Q: How can a small helical binder grip a surface where greasy side chains lie among charged groups and exposed loop backbone? Covering the first sheds water, but burying the others calls for polar partners. The target is a B3 domain-containing protein from Senna tora, and the binder has 63 residues.

Target: MGEANAGRTEPLLLPWEMKRKIQDEMGGFEIKLLLEKQLFPTDLCSKHNRFSIPINKISKEFLREEEKKVLETRSGDGNKLGGIRVKIVDPCLREYDSLLEKWAITSPIYNLTHQWISVVQDNQFQCDDAVQLWSFRVPHDELCFALVVPLRSSDPSDCI

Starting binder: QESLEELKKTEVYKKFMEKIKELEKKDPDKAEEIAEMFEEHPPYNIEDLENSLLELEEYLKKQ

The predicted pose of the binder on its target:
């Protein structure tokens, strides 16, 4: 019973094509599964253009202390965004530019914005689709994310 | 922590909803977004709700 669950680790859940993309093409390291969630209606809304990440459901530490400080600051010095620029790799291995921001008008969440709606459209995501959010680092210690759909292959032939 | 039904009876919740209605007059799309996200990410306790009110008040000052 637990043998099958115990035998499935984070490396086994990451599709081999995504692992190759991250490690071999992008030089990625510190690959961590952070969250599995079903997409909310607000994650799919083009007006909002953001993916919400409930902080209390993140299973692993993935931020450097200086990054945490940036996310707690509302005023940027020379950068008015107050967030962290990141890349997102989608299930079809496409790269997108995004911004990681913290929001606390609700319970505390992080948001991924900027090109998020393009990720939704390019993958035809729908409400209640389950996704896994993975983090990783690329040189020079830049934060990135990967999205995995547990029920989808990351094989490019399955992508639209 | 505290049930959402109990939190909705508090003065903090009533003031939060008043501020949402105030925001709705200035930026209805943002007010709708916050209301939808409140459903998806409700406060866990009174302290969360108090913080949410402060954040919303700060947001409104910048409008």
């Amino acid at each position: 019973m637990g043998e099958a669950n115990a035998g499935r680790t984070e490396p086994l859940l990451l599709p081999w094509e995504m692992k190759r993309k991250i490690q071999d093409e992008m030089g990625g390291f510190e690959i961590k599964l952070l969250l599995e969630k079903q997409l909310f209606p607000t994650d799919l809304c083009s007006k909002h253009n953001r993916f919400s990440i409930p902080i209390n459901k993140i299973s692993k530490e993935f931020l450097r202390e200086e990054e945490k400080k940036v996310l707690e600051t509302r005023s940027g010095d020379g950068n008015k965004l107050g967030g962290i620029r990141v890349k997102i790799v989608d299930p079809c291995l496409r790269e997108y530019d995004s911004l990681l921001e913290k929001w606390a008008i609700t319970s505390p969440i992080y948001n991924l914005t900027h090109q998020w709606i393009s990720v939704v459209q390019d993958n035809q995501f729908q409400c209640d689709d389950a996704v896994q959010l993975w983090s990783f680092r690329v040189p020079h210690d830049e934060l990135c994310f990967a999205l995995v759909v547990p029920l989808r292959s990351s094989d490019p032939s399955d992508c639209i | 922590q505290e049930s959402l039904e109990e939190l909705k009876k508090t003065e903090v919740y009533k003031k939060f909803m008043e501020k949402i209605k105030e925001l709705e007059k200035k930026d209805p799309d943002k007010a709708e977004e916050i209301a939808e996200m409140f459903e998806e990410h409700p406060p866990y306790n009174i302290e969360d709700l108090e913080n949410s009110l402060l954040e919303l008040e700060e947001y409104l000052k910048k409008q």

A: It has to match both shape and chemistry. All structures and binding effects here are computed estimates that await experimental confirmation.

Q: The binder's loop residue His41 lies against target Phe40, Ser52, Pro54 and Ile109, with hydrogen bonds to target Ser52 and Ser107. How does p.His41Tyr alter the interaction?

A: Predicted binding is about the same, so the start remains the running best. Tyrosine keeps the packing and the bond to target Ser52, and trades the Ser107 bonds for one to target Lys37. Binder Tyr44 stops packing against target Asn56. Gains and losses may cancel.

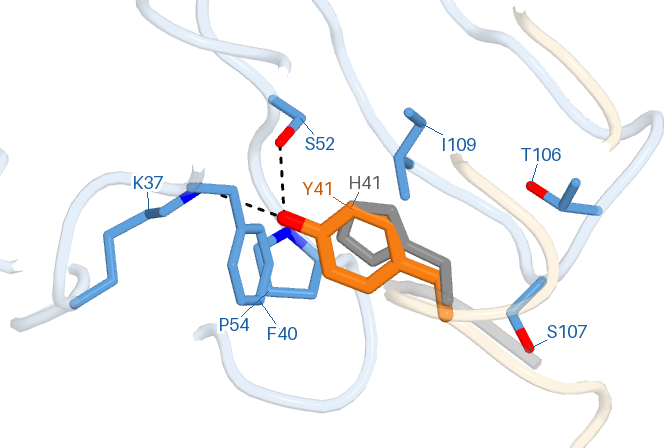
Replacement p.His41Tyr, old side chain gray and new orange, with target residues including Lys37, Phe40 and Ser52 in blue. Each close-up shows one of several predicted models, with close polar atoms joined by dashes; the text counts only contacts that most of the models share.

Q: The binder's own Ser52, in helix 4, hydrogen-bonds to the backbone of target Ile105 and Thr106. Is p.Ser52Trp a help, a hindrance or neither?

A: A predicted hindrance. Tryptophan cannot be placed reliably, though its bulk may be too much so near the target loop.

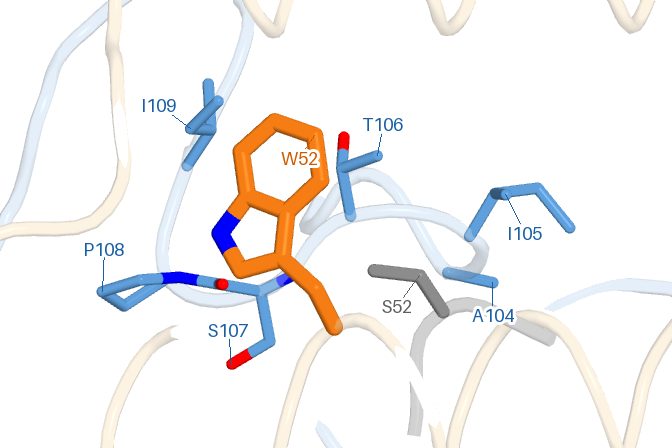
Replacement p.Ser52Trp beside target residues Ala104 to Ile109.

Q: Asp29, in binder helix 3, forms a salt bridge with target Lys47. How does p.Asp29Tyr compare with the running best?

A: It is expected to bind comparably and is not kept. Tyrosine rests against that lysine, perhaps compensating for the lost charge pair, while binder Tyr44 loses its packing with target Asn56.

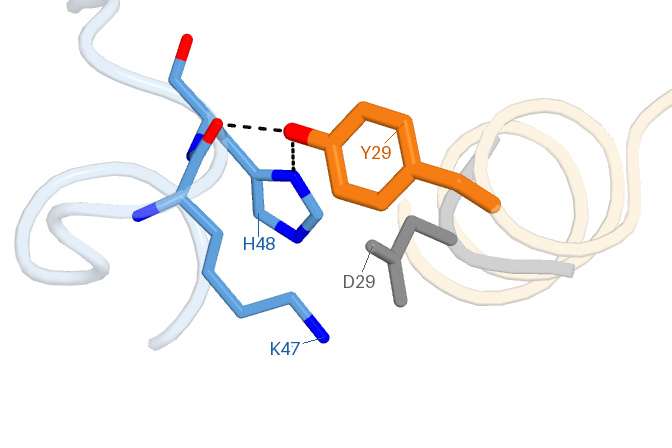
Replacement p.Asp29Tyr with target Lys47 and His48.

Q: Tyr44, in the binder's loop, touches and hydrogen-bonds to target Asn56. Is the p.Tyr44Trp design tighter or looser?

A: Neither, as modelled. Tryptophan still meets that asparagine without the hydrogen bond, suggesting the bond adds little. Binder Ile34 also loses contact with target Trp103.

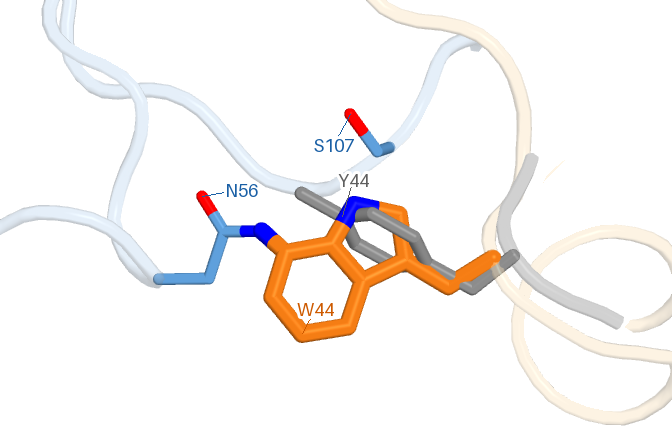
Replacement p.Tyr44Trp with target Asn56 and Ser107.

Q: With p.Ser52Phe, a ring replaces the binder serine that bonds to the target loop's backbone. Does binding drop?

A: Yes, predicted binding drops. The ring's position is uncertain, but the result echoes tryptophan and may reflect crowding.

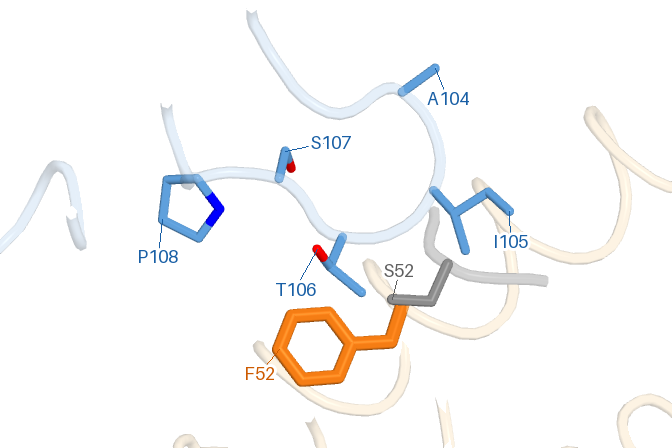
Replacement p.Ser52Phe beside target residues Ala104 to Pro108.

Q: Glu40, in binder helix 3, lies against target Phe40 and Thr42 and hydrogen-bonds to both the backbone and side chain of that threonine. Is p.Glu40Leu tighter, looser or the same?

A: Looser, by prediction. No dependable arrangement emerges for leucine, but its side chain cannot form hydrogen bonds, a likely cost here.

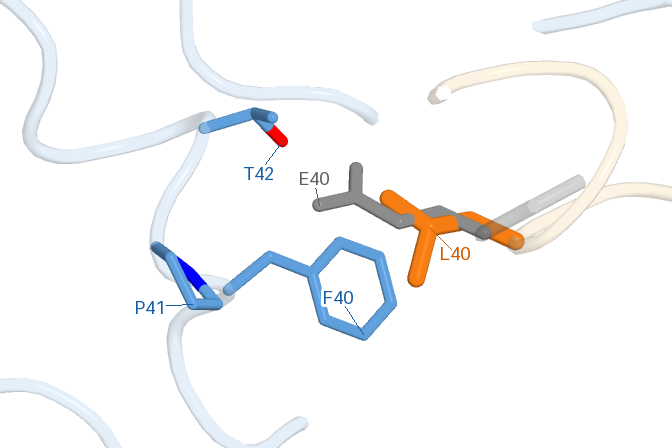
Replacement p.Glu40Leu with target Phe40, Pro41 and Thr42.

Q: Phe16, in binder helix 2, leans on target Ile105. What does p.Phe16Trp do to the interaction?

A: It leaves computed binding essentially unaltered and is not adopted. Tryptophan makes no persistent target contact in this design, which suggests the phenylalanine's contact contributes little.

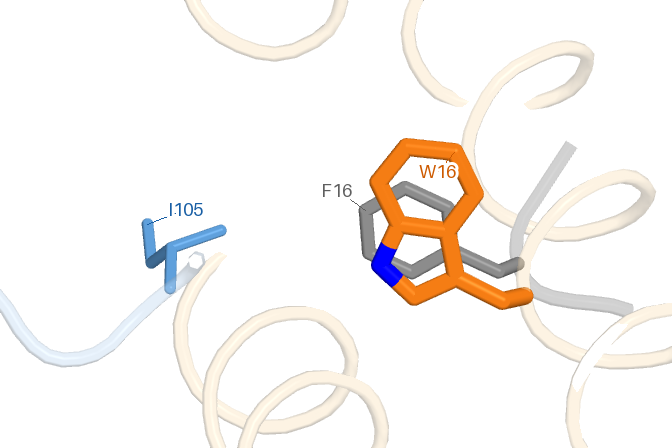
Replacement p.Phe16Trp with target Ile105.

Q: Glu36, in binder helix 3, hydrogen-bonds to target His48. Does p.Glu36Asn help or hinder?

A: Neither, according to the prediction. The shorter asparagine only grazes target Thr42 and His48, so the bond seems dispensable.

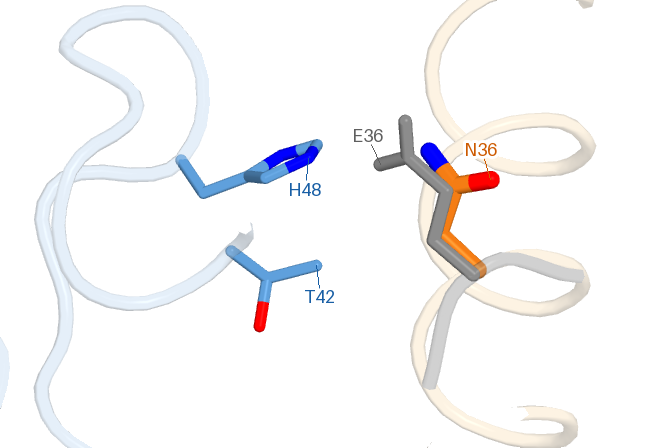
Replacement p.Glu36Asn with target Thr42 and His48.

Q: And how does p.Glu36Ser, replacing the same partner of target His48, compare with the running best?

A: Its modelled binding is comparable. Serine just brushes target Thr42, again implying that neither length nor charge matters much here.

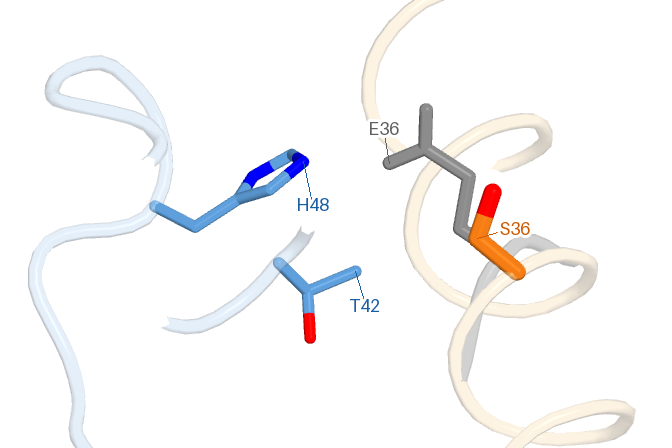
Replacement p.Glu36Ser with target Thr42 and His48.

Q: Phe38, in binder helix 3, scarcely reaches target Thr106. Does p.Phe38Ile make a tighter or looser binder?

A: Neither; expected affinity roughly matches the running best. Isoleucine's contact is equally faint, so there is probably little to gain or lose.

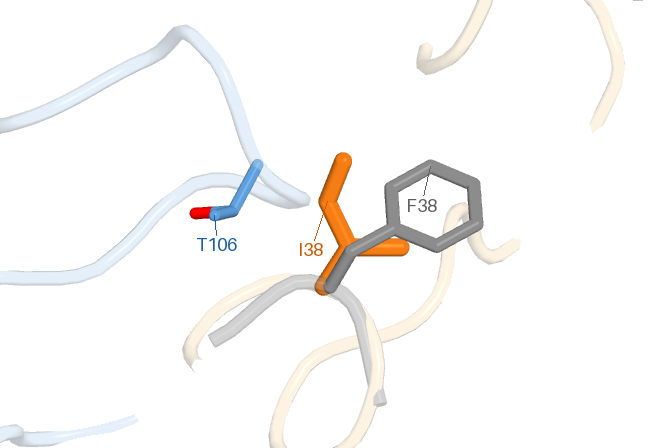
Replacement p.Phe38Ile with target Thr106.

Q: Glu55, in binder helix 4, forms a salt bridge with target Arg74 and touches target Ala104 and Ile105. Does binding fall with p.Glu55Val?

A: No, it is predicted to hold steady. Valine retains only the Ile105 contact. The salt bridge may be worth little, as is common where water competes for the charges.

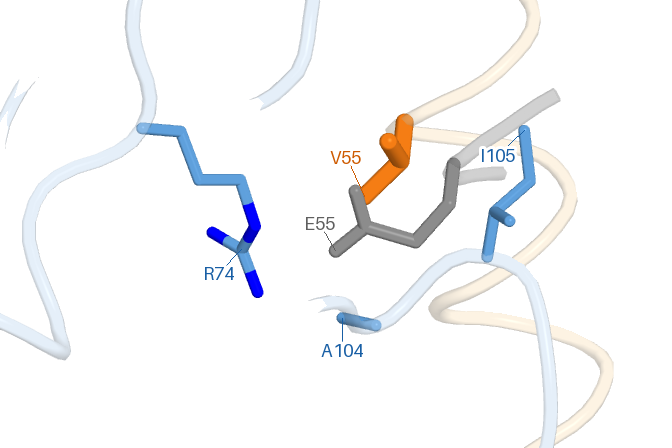
Replacement p.Glu55Val with target Arg74, Ala104 and Ile105.

Q: What is the verdict on p.Glu40His, which replaces the glutamate bonded to target Thr42?

A: Looser, as computed. Histidine keeps contact with target Phe40 but loses the threonine. New hydrogen bonds from binder His41 to target Thr106 and from binder Ser52 to target Ala104 apparently fail to compensate.

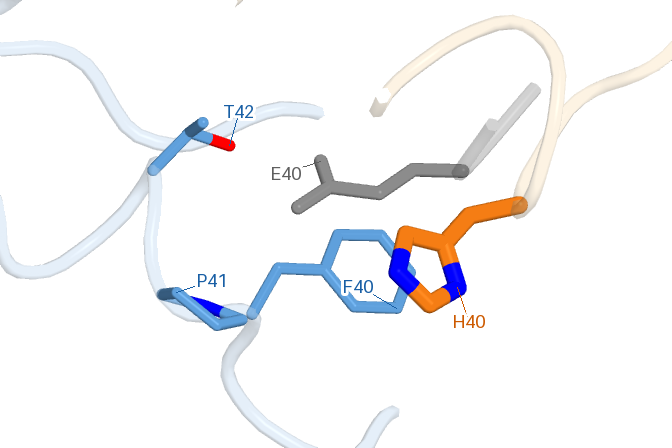
Replacement p.Glu40His with target Phe40, Pro41 and Thr42.

Q: How does p.Glu40Asn, at that same contact with target Phe40 and Thr42, alter the interaction?

A: The predicted interaction is diminished. Asparagine touches the phenylalanine and bonds to the threonine's side chain, but misses its backbone. Glutamate's reach or charge is probably needed.

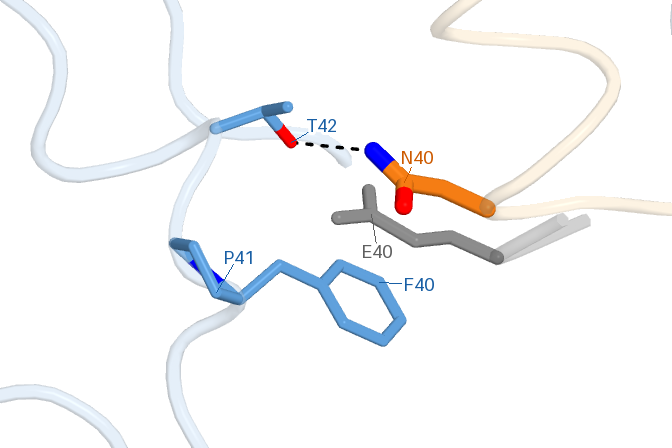
Replacement p.Glu40Asn with target Phe40, Pro41 and Thr42.

Q: Methionine is closer in length to the glutamate that bonds to target Thr42. Is p.Glu40Met a help or a hindrance?

A: A hindrance, in the prediction. Its placement is unresolved, but length without a carboxylate appears insufficient.

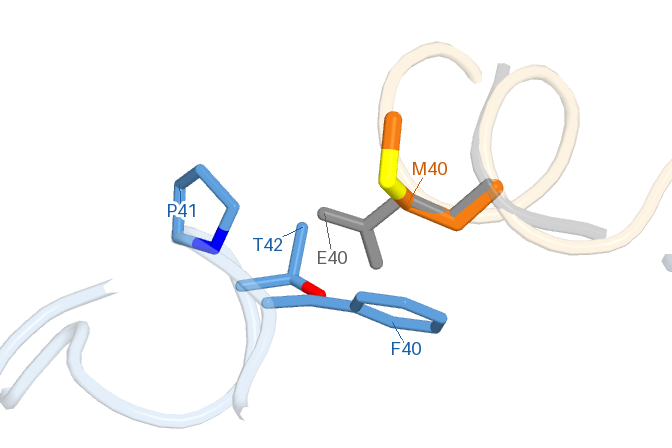
Replacement p.Glu40Met with target Phe40, Pro41 and Thr42.

Q: Binder Ser52 bonds to the backbone of target Ile105 and Thr106. How does p.Ser52Gly compare with the running best, still the starting design?

A: It is predicted to bind better and becomes the running best. Glycine loses those bonds and only skims target Ala104 and Ile105. However, binder Asp29 gains packing with target Lys47, binder Asp48 meets target Ser107, and binder His41 gains a backbone hydrogen bond with target Thr106. Removing the side chain may let the surfaces settle closer, consistent with both large rings faring worse.

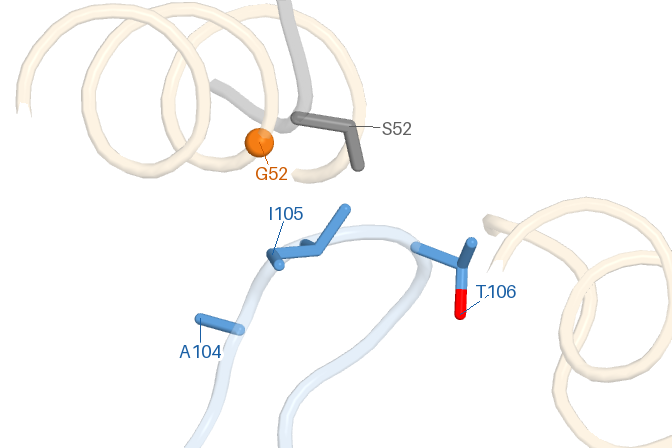
Replacement p.Ser52Gly with target Ala104, Ile105 and Thr106.

Q: In that design, Glu33 of binder helix 3 touches target His48 and forms a salt bridge with target Arg50. Is p.Glu33Tyr tighter or looser?

A: Tighter, as modelled, and it is carried forward. Tyrosine lies against both residues and hydrogen-bonds to the arginine, although binder Glu55 loses contact with target Ala104. The ring probably adds contact surface while its hydroxyl preserves a polar link.

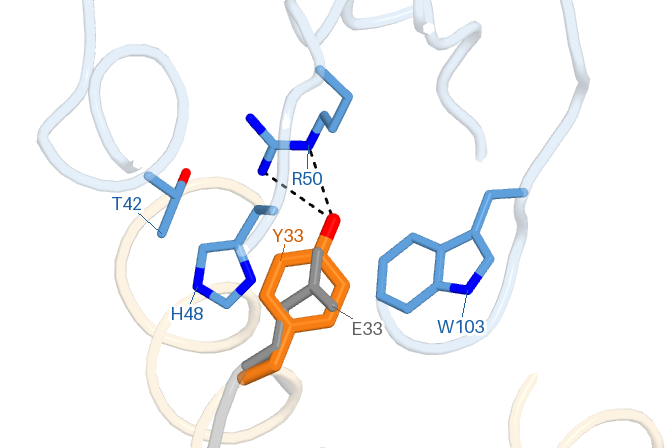
Replacement p.Glu33Tyr with target His48, Arg50 and Trp103.

Q: Binder His41 still sits among target Phe40, Ser52, Pro54 and Ile109, bonding to that serine and, through backbone, to target Thr106 and Ser107. Does binding drop with p.His41Trp?

A: Yes, predicted binding drops sharply, so histidine stays. Tryptophan keeps those bonds and reaches target Lys37 and Lys57, and other contacts appear elsewhere. Packing against target Ser52 disappears, as does a backbone hydrogen bond between binder Pro42 and target Ser107. These contacts do not readily explain so large a loss, though the double ring may strain the fit.

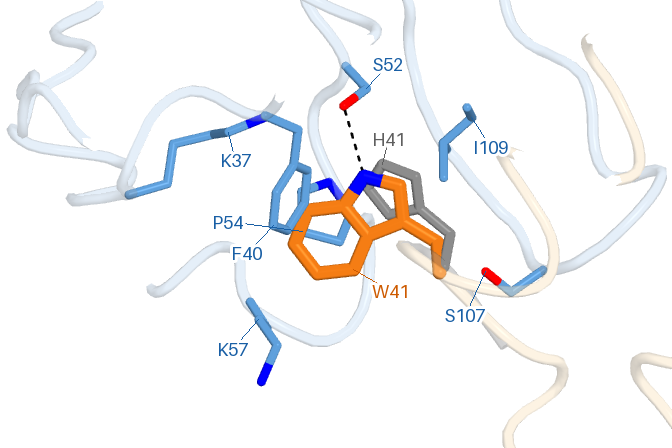
Replacement p.His41Trp with target Lys37, Phe40, Ser52, Pro54 and Lys57.

Q: With Gly52 and Tyr33 in the binder, its Phe16 still rests on target Ile105. Is p.Phe16Trp here tighter, looser or the same?

A: Tighter, by prediction, and it is kept. Tryptophan packs against target Ile105 and Thr106 and hydrogen-bonds to the Ile105 backbone. Binder Glu55 regains target Ala104 and bonds to its backbone. The same replacement is neutral in the starting design, so the intervening changes seem to matter. Glycine may make room for the ring, but no design separates its role from the tyrosine's.

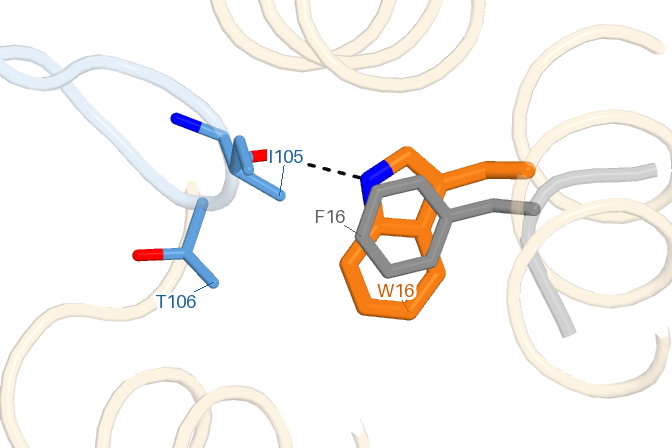
Replacement p.Phe16Trp with target Ile105 and Thr106.

Q: Which design is best overall?

A: The one carrying p.Phe16Trp + p.Glu33Tyr + p.Ser52Gly. It is predicted to bind far better than the start, with a confidently modelled interface.

Final binder: QESLEELKKTEVYKKWMEKIKELEKKDPDKAEYIAEMFEEHPPYNIEDLENGLLELEEYLKKQ

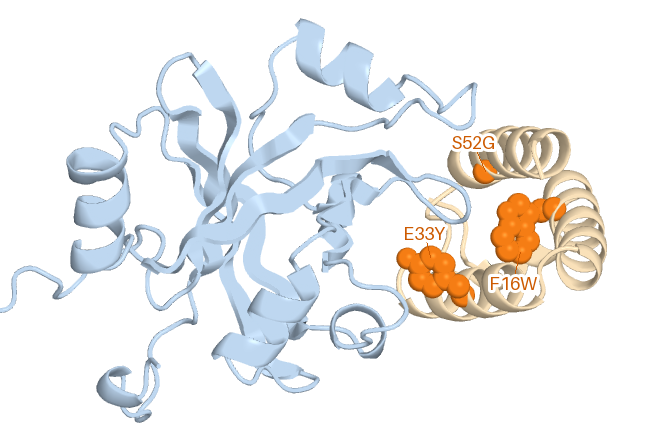
The final complex, target pale blue and binder pale orange, with side chains that differ from the start as orange spheres.

Q: What does this target want from a binder?

A: The predictions favor glutamate at binder position 40, bonding to the backbone and side chain of target Thr42, and histidine at 41, where tyrosine is tolerated in the starting design. They favor tyrosine at 33 against target His48 and Arg50, glycine at 52 beside the target's Ile105 loop and, with those two present, tryptophan at 16. Binder Ile34 and Met37 supply hydrophobic packing around target Trp103, though no replacement tests them.

Binder positions 29, 36, 38, 44 and 55 accept the replacements tried with little predicted effect. The things to avoid are large rings at binder position 52, tryptophan at 41 and loss of the glutamate at 40.